# Reading a Nanobody Interface One Substitution at a Time

A small, flat patch of protein is a demanding thing to bind. The site here, on a META domain-containing protein from Aquimarina, is built largely from strand residues. Alanines and a glycine offer shallow greasy contact, isoleucine and phenylalanine offer more, and exposed backbone offers hydrogen bonds. Charged and polar side chains lie around them. A binder must fit closely against the small residues while satisfying the polar groups beside them.

Both the structures and the changes in binding described here are computed predictions, not measurements.

Target sequence: MGGIRIITIIFATVFMSCHIHAQIDAKLIGKWSLIKIEDSLDTISPPKTANYELIISDTTFSFSVGVNTCGYAAKTIKNTIIGAFAHCTEACCDDKVWKHFEKINYQGDFSLEDDGNTLIIVNQSGKVYLQKID

The binder is a nanobody, numbered sequentially along its chain. Its three variable loops are CDR1, CDR2 and CDR3.

Starting design, the first template: EVQLVESGGGLVQAGGSLRLFCAASGFTFSDYYMAWLRQAPGKRREWVALIANNGNTLYADSVKDRFTISRDNAKNTVSLQMNSLKPEDTAIYFCARQDGPKYDLWGQGTQVTVSS

Predicted starting complex, target first:
Amino acid sequence: MGGIRIITIIFATVFMSCHIHAQIDAKLIGKWSLIKIEDSLDTISPPKTANYELIISDTTFSFSVGVNTCGYAAKTIKNTIIGAFAHCTEACCDDKVWKHFEKINYQGDFSLEDDGNTLIIVNQSGKVYLQKID
Amino acid sequence: EVQLVESGGGLVQAGGSLRLFCAASGFTFSDYYMAWLRQAPGKRREWVALIANNGNTLYADSVKDRFTISRDNAKNTVSLQMNSLKPEDTAIYFCARQDGPKYDLWGQGTQVTVSS
């Protein structure tokens, strides 16, 4: 009763390569801290007591707004992020959301600078600057 | 008047197809991303599909490869072709205009009911 039990490994590698395209650029994947937004009139930054982090996975952007978390479903095409606003949580008692929260927009043309540690997104709200957090 | 009006909802058997339409008026339609969202009974509203002003599309995983969003900028319409419908697709479907990080204009919704 001797048998070879190696057959299943080969099929896993084929499926891994079939679903990679049309996803978020791998250089964006990770955790980012919102530094500032340059709008049409001014440069604004979130208060340092607030948690405005962006977490990019292979299909979604997730970002915090006070005690709540919001998300985009997203993909990248060349140097452009296309996103659909999906939802925010509705936890109670979120007394103090940054007054410029509605200017947060993580869609648009992006560039990476500082060896991939600075992400700049250009859109209708202006330029959004993020710093990589490892 | 700035508005979105959905149509095309109805009752369909599981495995069937249905096409929803959304007519837009009162704004420069070709400048905006457009989306379909849905709300099932007792559930929160969820995003279904998006089409950018240049025609690029994005779909929720639950509808990918079954639903197709399209737009006609000359007629100011967006449509949703729904194939291989399942009972869990039963919901009120809303057309919405996306403006940056939010949906700032909504239709009244159209009911889709998928019977088993």

In the starting model, CDR2 lies over the target's A73, A74, K75, I77, I82, G83 and A84, while CDR3 reaches F85, E102, I104 and Q107. Each variant below is compared with the current template.

## 1. Y33F + D99E

Y33, in CDR1, lightly touches the target's I82, G83 and Q107. D99, in CDR3, only skims Q124. The first substitution removes a hydroxyl; the second keeps the negative charge on a longer side chain.

Predicted binding is essentially unchanged, and the template stays as it was. F33 and E99 make the same light contacts as before. Neither substitution alters much that the target can feel, which probably explains the result.

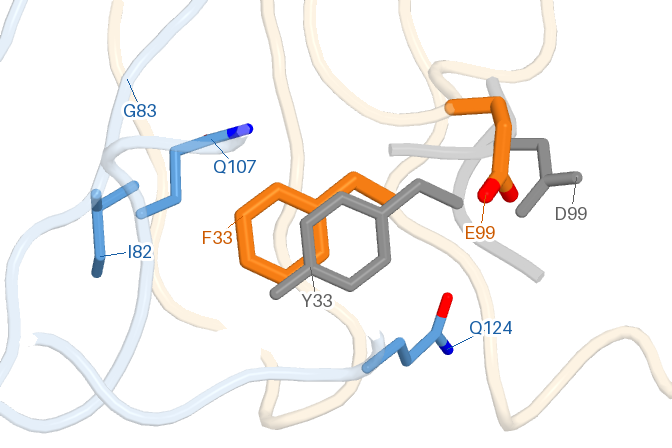
Y33F and D99E, with old side chains gray, new ones orange and the target's I82, G83, Q107 and Q124 blue. The close-ups each come from a single predicted structure, whose polar contacts are dashed; the text counts only contacts that most of the models share.

## 2. L58V + D99Y

L58, in CDR2, rests against the target's A73, A74, K75 and G83. Valine is a shorter greasy side chain. At D99, which skims Q124, tyrosine replaces a small acid with a large aromatic ring.

Predicted binding is weaker, so the template is kept. The model settles on no reliable placement for this variant, leaving no new contacts to interpret. Lost greasy surface at position 58 may contribute, but D99Y could equally be responsible.

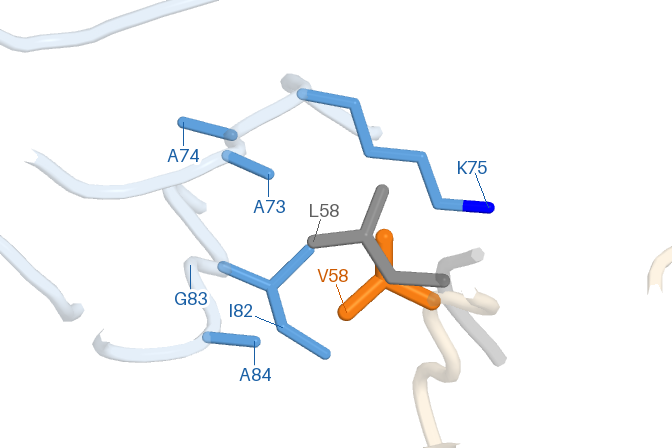
L58V beside the target's A73, A74, K75, I82, G83 and A84.

## 3. N56E + L58I

Both residues are in CDR2. N56 lies against the target's I77 and I82, near K75; L58 covers A73, A74, K75 and G83. The variant places a negative charge at 56 and exchanges one greasy side chain for another of equal size but different branching at 58.

Predicted binding is stronger, and this variant becomes the template. E56 forms a salt bridge with the target's K75 while keeping its contacts with I77 and I82. I58 keeps its predecessor's contacts and adds I82. The new charge pairing is a likely contributor, though the two substitutions are not separated.

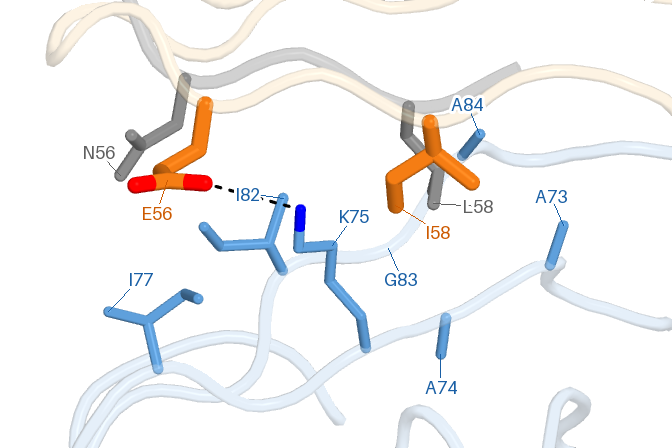
N56E and L58I beside the target's A73, A74, K75, I77, I82, G83 and A84.

## 4. T57G + Q98A

T57, in CDR2, makes a hydrogen bond to K75 through its own backbone. Q98, in CDR3, uses its side chain to hydrogen-bond with the backbone of the target's G83 and F85, and also with Q107. Glycine removes the first side chain, and alanine removes the polar group of the second.

The variant's predicted binding is much weaker; the template stands. No dependable pose emerges. Alanine cannot replace glutamine's side-chain hydrogen bonds, a plausible cause, but T57G may also matter.

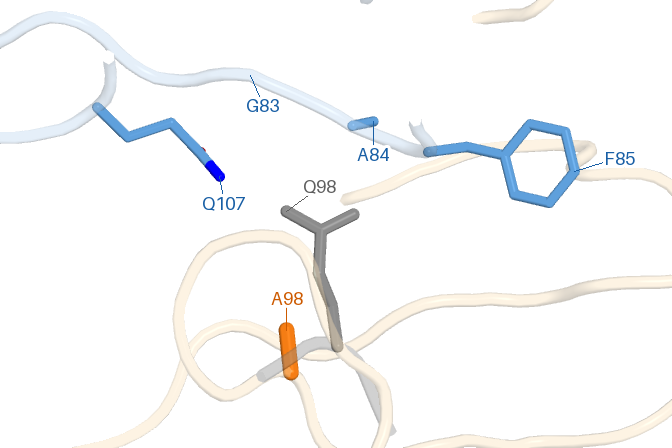
Q98A beside the target's G83, A84, F85 and Q107.

## 5. G100L + Y103N

Both positions are in CDR3. G100 makes a backbone hydrogen bond to the target's Q107. Y103 lies against F85, and its side chain hydrogen-bonds to that residue's backbone. The variant adds a bulky greasy group at 100 and replaces an aromatic ring with a small amide at 103.

Predicted binding is weaker, and the template remains. L100 gains contact with the target's Y72, N105 and Q107, and P101 now reaches V65. In exchange, the hydrogen bonds from positions 100 and 103 disappear, and I58 no longer touches G83. N103 still meets F85, but without a ring. The new greasy contact apparently does not repay the lost polar ones.

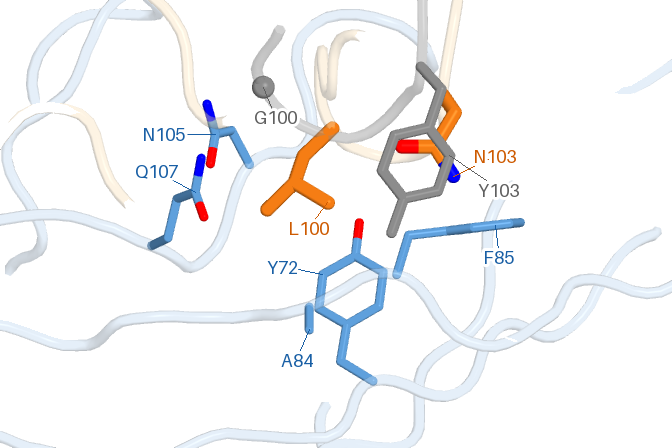
G100L and Y103N beside the target's Y72, A84, F85, N105 and Q107.

## 6. E56R + Y103W

E56 pairs with the target's K75 and lies against I77 and I82. Y103 contacts F85 and hydrogen-bonds to its backbone. Arginine reverses the charge at 56, while tryptophan gives 103 a larger ring system without tyrosine's hydroxyl.

Predicted binding is much weaker, and the template is retained. The complex has no trustworthy modelled arrangement. Arginine would set a positive charge near K75, a likely source of repulsion, although Y103W may share the blame.

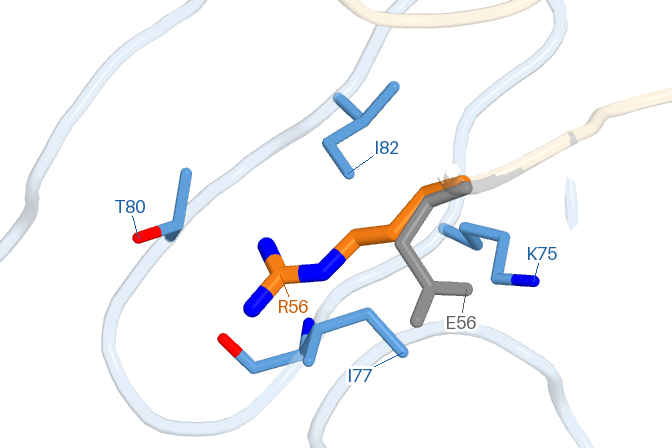
E56R laid onto the earlier design's pose, beside the target's K75, I77, T80 and I82.

## 7. E56N + D99K

E56 again supplies the salt bridge to K75 and contacts with I77 and I82, while D99 skims Q124. Asparagine removes the charge at 56; lysine reverses it at 99.

This variant is predicted to bind more weakly, so the template does not change. N56 touches only I77, and K99 finds no steady partner. Elsewhere, P101 gains V65 and E102, and the binder's K102 pairs with the target's D94, but G100 loses its hydrogen bond to Q107 and I58 loses G83. Loss of the charge pairing with K75 fits the outcome, without ruling out an effect of D99K.

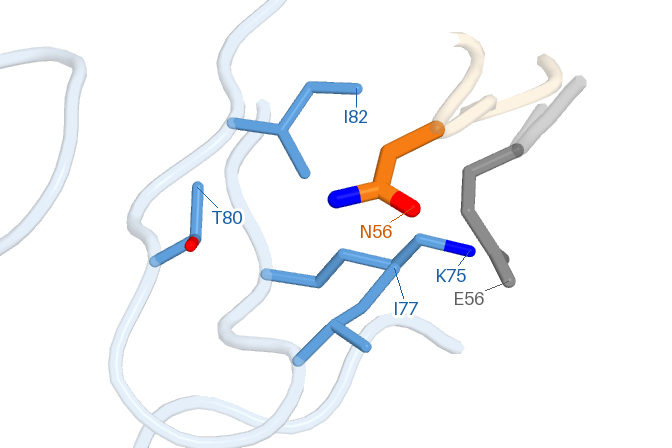
E56N beside the target's K75, I77, T80 and I82.

## 8. G100V + Y103T

G100 offers its backbone to Q107, and Y103 engages F85 through both its ring and a hydrogen bond. Valine adds a branched side chain at 100; threonine keeps a hydroxyl at 103 but discards the ring.

The predicted binding is much weaker, leaving the template in place. The model finds no convincing pose. Lost aromatic surface and added bulk are both reasonable suspects.

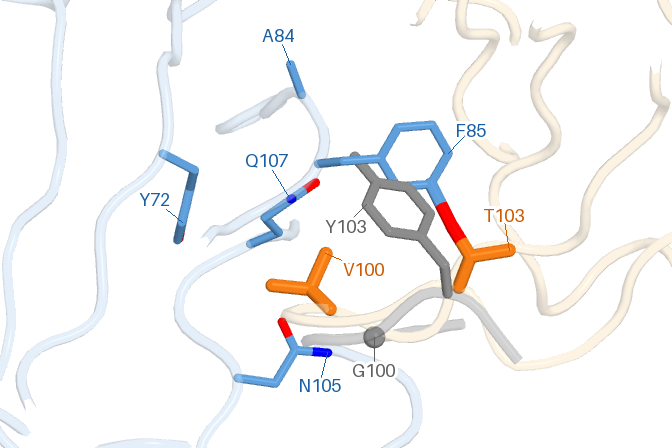
G100V and Y103T beside the target's Y72, A84, F85, N105 and Q107.

## 9. A52Y + Y103M

A52, in CDR2, is a small residue resting on the target's I82. Y103 holds F85 as before. Tyrosine greatly enlarges 52, and methionine makes 103 greasy but neither aromatic nor able to replace the hydroxyl.

Predicted binding drops to much weaker, and the template carries on. With no reliable placement, the cause stays open: crowding at 52, the loss of tyrosine at 103, or both.

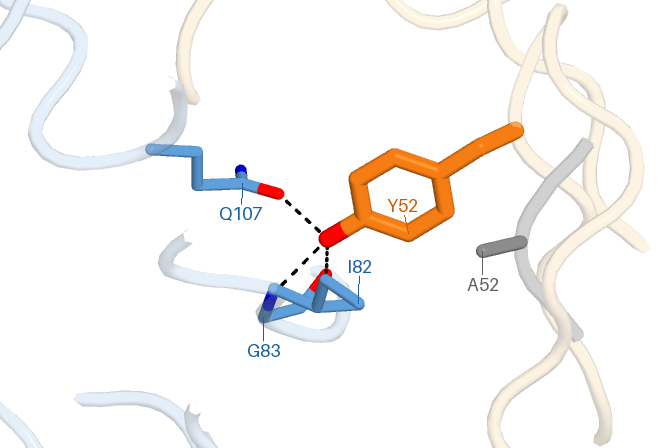
A52Y beside the target's I82, G83 and Q107.

## 10. I58V + Y103P

I58 covers the target's A73, A74, K75, I82 and G83; Y103 binds F85 and its backbone. Valine trims the greasy side chain at 58, whereas proline removes both ring and hydroxyl at 103.

Much weaker binding is predicted, and the template is unchanged. No pose can be trusted. The smaller valine may cover less of the surface, but the more drastic Y103P prevents any clear assignment.

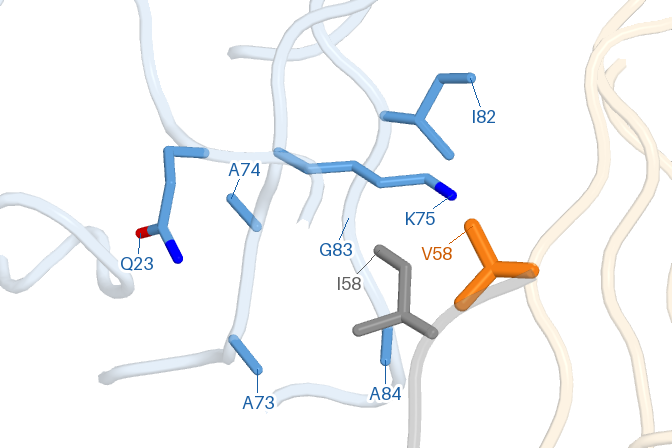
I58V beside the target's Q23, A73, A74, K75, I82, G83 and A84.

## 11. I58S + Q98L

I58 supplies greasy cover over the same five target residues. Q98 hydrogen-bonds to the backbone of G83 and F85, and to Q107. Serine is small and polar at 58; leucine is greasy at 98.

Predicted binding is much weaker, and the template stays. The modelled complex is unsettled. Each substitution mismatches its surroundings, one giving up greasy surface and the other side-chain hydrogen bonds.

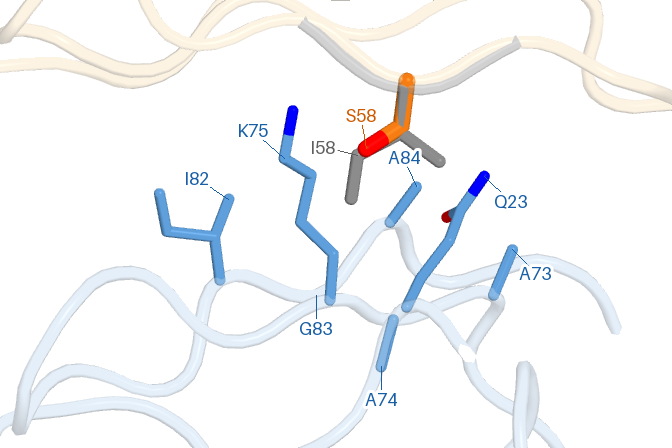
I58S laid onto the earlier design's pose, beside the target's Q23, A73, A74, K75, I82, G83 and A84.

## 12. Q98M + P101R

Q98 makes the hydrogen bonds just described. P101, also in CDR3, lightly touches the target's Y72, F85 and I104. Methionine offers length without glutamine's amide, and arginine brings length and positive charge to 101.

The variant is predicted to bind much more weakly, so the template holds. No firm pose is available. Methionine cannot replace the amide's hydrogen bonds, a likely handicap, while the share due to P101R is unknown.

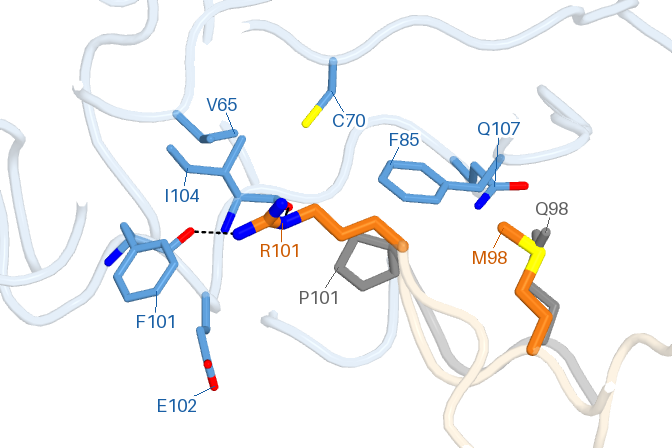
Q98M and P101R beside the target's V65, C70, F85, F101, E102, I104 and Q107.

## 13. Y33H + K102R

Y33 lies against the target's I82. The binder's K102, in CDR3, has only slight contact with F85 in this template. Histidine is a smaller, more polar ring; arginine preserves the positive charge with a larger group.

Predicted binding is stronger, and the variant becomes the new template. R102 rests on the target's F85 and K103, and its side chain hydrogen-bonds to the backbone of E102. H33 lightly touches I82, G83 and Q107. P101 gains K103 and N105, while Q98 loses its bond to Q107. Arginine's broader contact is a probable benefit, but Y33H comes with it.

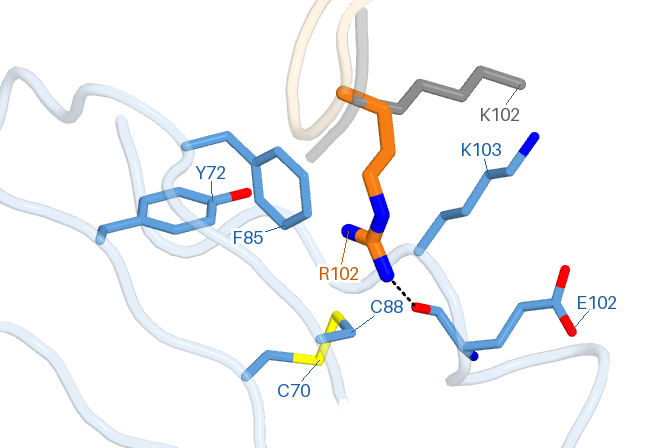
K102R beside the target's C70, Y72, F85, C88, E102 and K103.

## 14. T57D + Y103D

T57 bonds to K75 through its backbone, and Y103 engages F85 through ring and side-chain hydrogen bond. Aspartate puts a negative charge at both positions.

Predicted binding is much weaker; the template persists. The model gives no dependable contacts. At 103, a small charged group is a poor substitute for an aromatic ring against phenylalanine, though T57D may add to the damage.

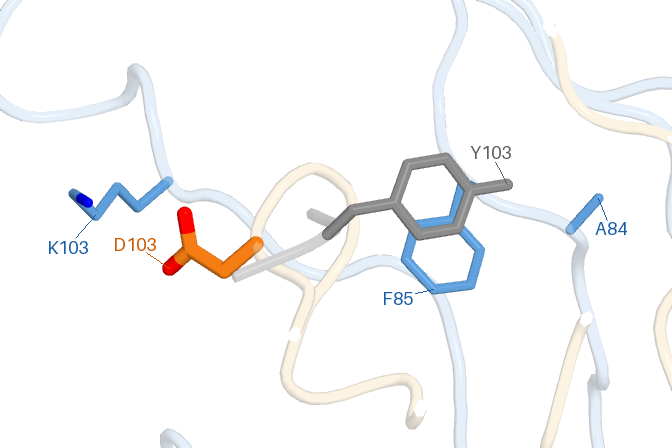
Y103D beside the target's A84, F85 and K103.

## 15. L50D + G100D

L50, in CDR2, lies against the target's A84, and G100 makes its backbone hydrogen bond to Q107. Aspartate replaces a greasy side chain at 50 and adds a charged one at 100.

The prediction is much weaker binding, and the template is kept. No credible pose results. A charge facing alanine at 50 is unfavorable, but the effect of G100D cannot be separated.

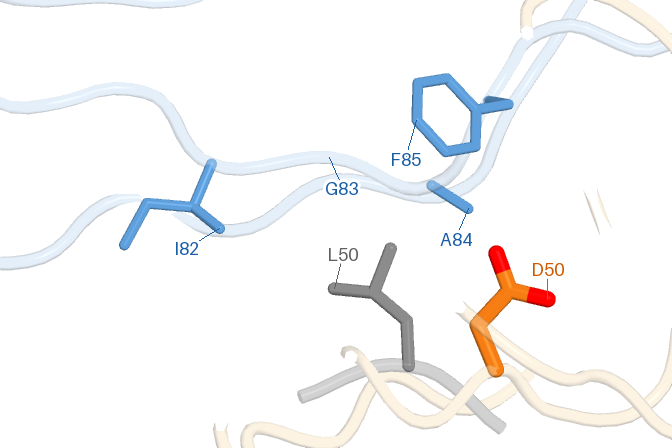
L50D beside the target's I82, G83, A84 and F85.

## 16. L50F + Y103H

L50 covers A84; Y103 contacts F85 and hydrogen-bonds to its backbone. Phenylalanine stays greasy at 50 but is bulkier, while histidine keeps an aromatic ring at 103 without the phenol.

Predicted binding is much weaker, and the template is not replaced. The pose is again unreliable. Extra bulk at 50 or the changed ring at 103 could be at fault.

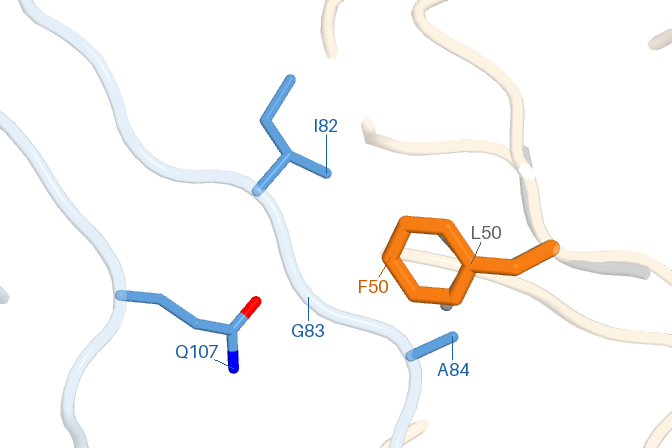
L50F laid onto the earlier design's pose, beside the target's I82, G83, A84 and Q107.

## 17. Y32N + D99G

Y32, in CDR1, has no steady contact with the target, and D99 skims Q124. Asparagine replaces a large ring with a small amide; glycine removes the side chain and charge at 99.

Predicted binding is stronger, and this variant becomes the template. N32 still has no steady partner, and G99 still skims Q124. Meanwhile I58 loses G83, P101 loses K103, and R102 loses its hydrogen bond to the backbone of E102. The contacts do not explain the gain.

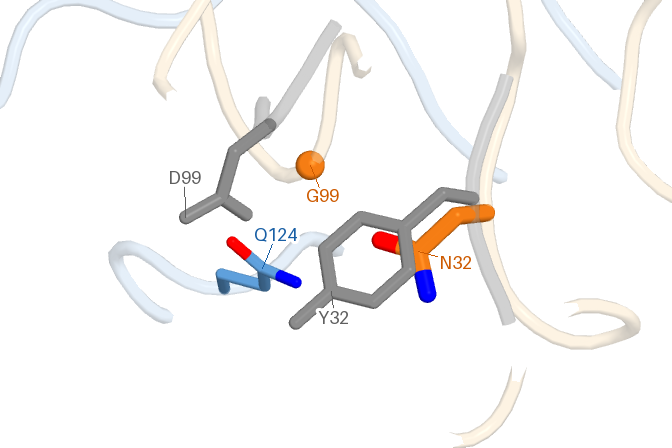
Y32N and D99G beside the target's Q124.

## The best design

The best design overall is this last template, which combines N56E, L58I, Y33H, K102R, Y32N and D99G. Its predicted binding is much stronger than that of the starting design.

Final design: EVQLVESGGGLVQAGGSLRLFCAASGFTFSDNHMAWLRQAPGKRREWVALIANNGETIYADSVKDRFTISRDNAKNTVSLQMNSLKPEDTAIYFCARQGGPRYDLWGQGTQVTVSS

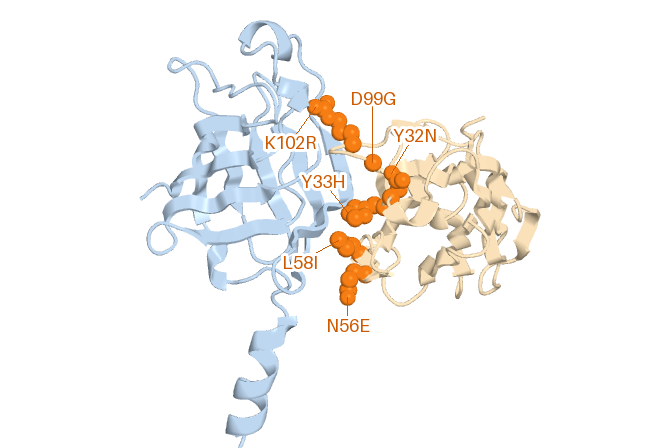
The whole final complex, with the target pale blue, the binder pale orange and the side chains that differ from the start shown as orange spheres.

## What this target wants from a binder

The predictions favor a greasy CDR2 surface with one well-placed negative charge. Position 50 suits leucine against the target's A84; aspartate and phenylalanine both appear in much weaker variants. Alanine at 52 fits beside I82, and the one larger residue tried there fares badly. Glutamate at 56 suits K75, whereas asparagine and arginine accompany losses. At 58, isoleucine serves well over the alanines, while valine and serine appear only in weaker variants. T57 contacts K75 through its backbone, so its side chain's role is less certain.

In CDR3, glutamine at 98 provides side-chain hydrogen bonds to the backbone of G83 and F85; alanine, leucine and methionine cannot. Glycine at 100 keeps a backbone bond to Q107, and every larger residue tried there accompanies a loss. Tyrosine at 103 combines a ring against F85 with a hydrogen bond to its backbone, and none of its seven replacements comes with a gain. Proline at 101 is best left alone on the thin evidence of one variant, and arginine at 102 looks favorable against F85.

The rim is more permissive. Histidine at 33, asparagine at 32 and glycine at 99 all belong to improved variants, but their separate effects are unknown. Because every variant carries two substitutions, these preferences are strongest where several replacements at one position agree. The predictions advise against burying charge beside alanine or phenylalanine, placing positive charge near K75, and adding bulk where glycine or alanine fits.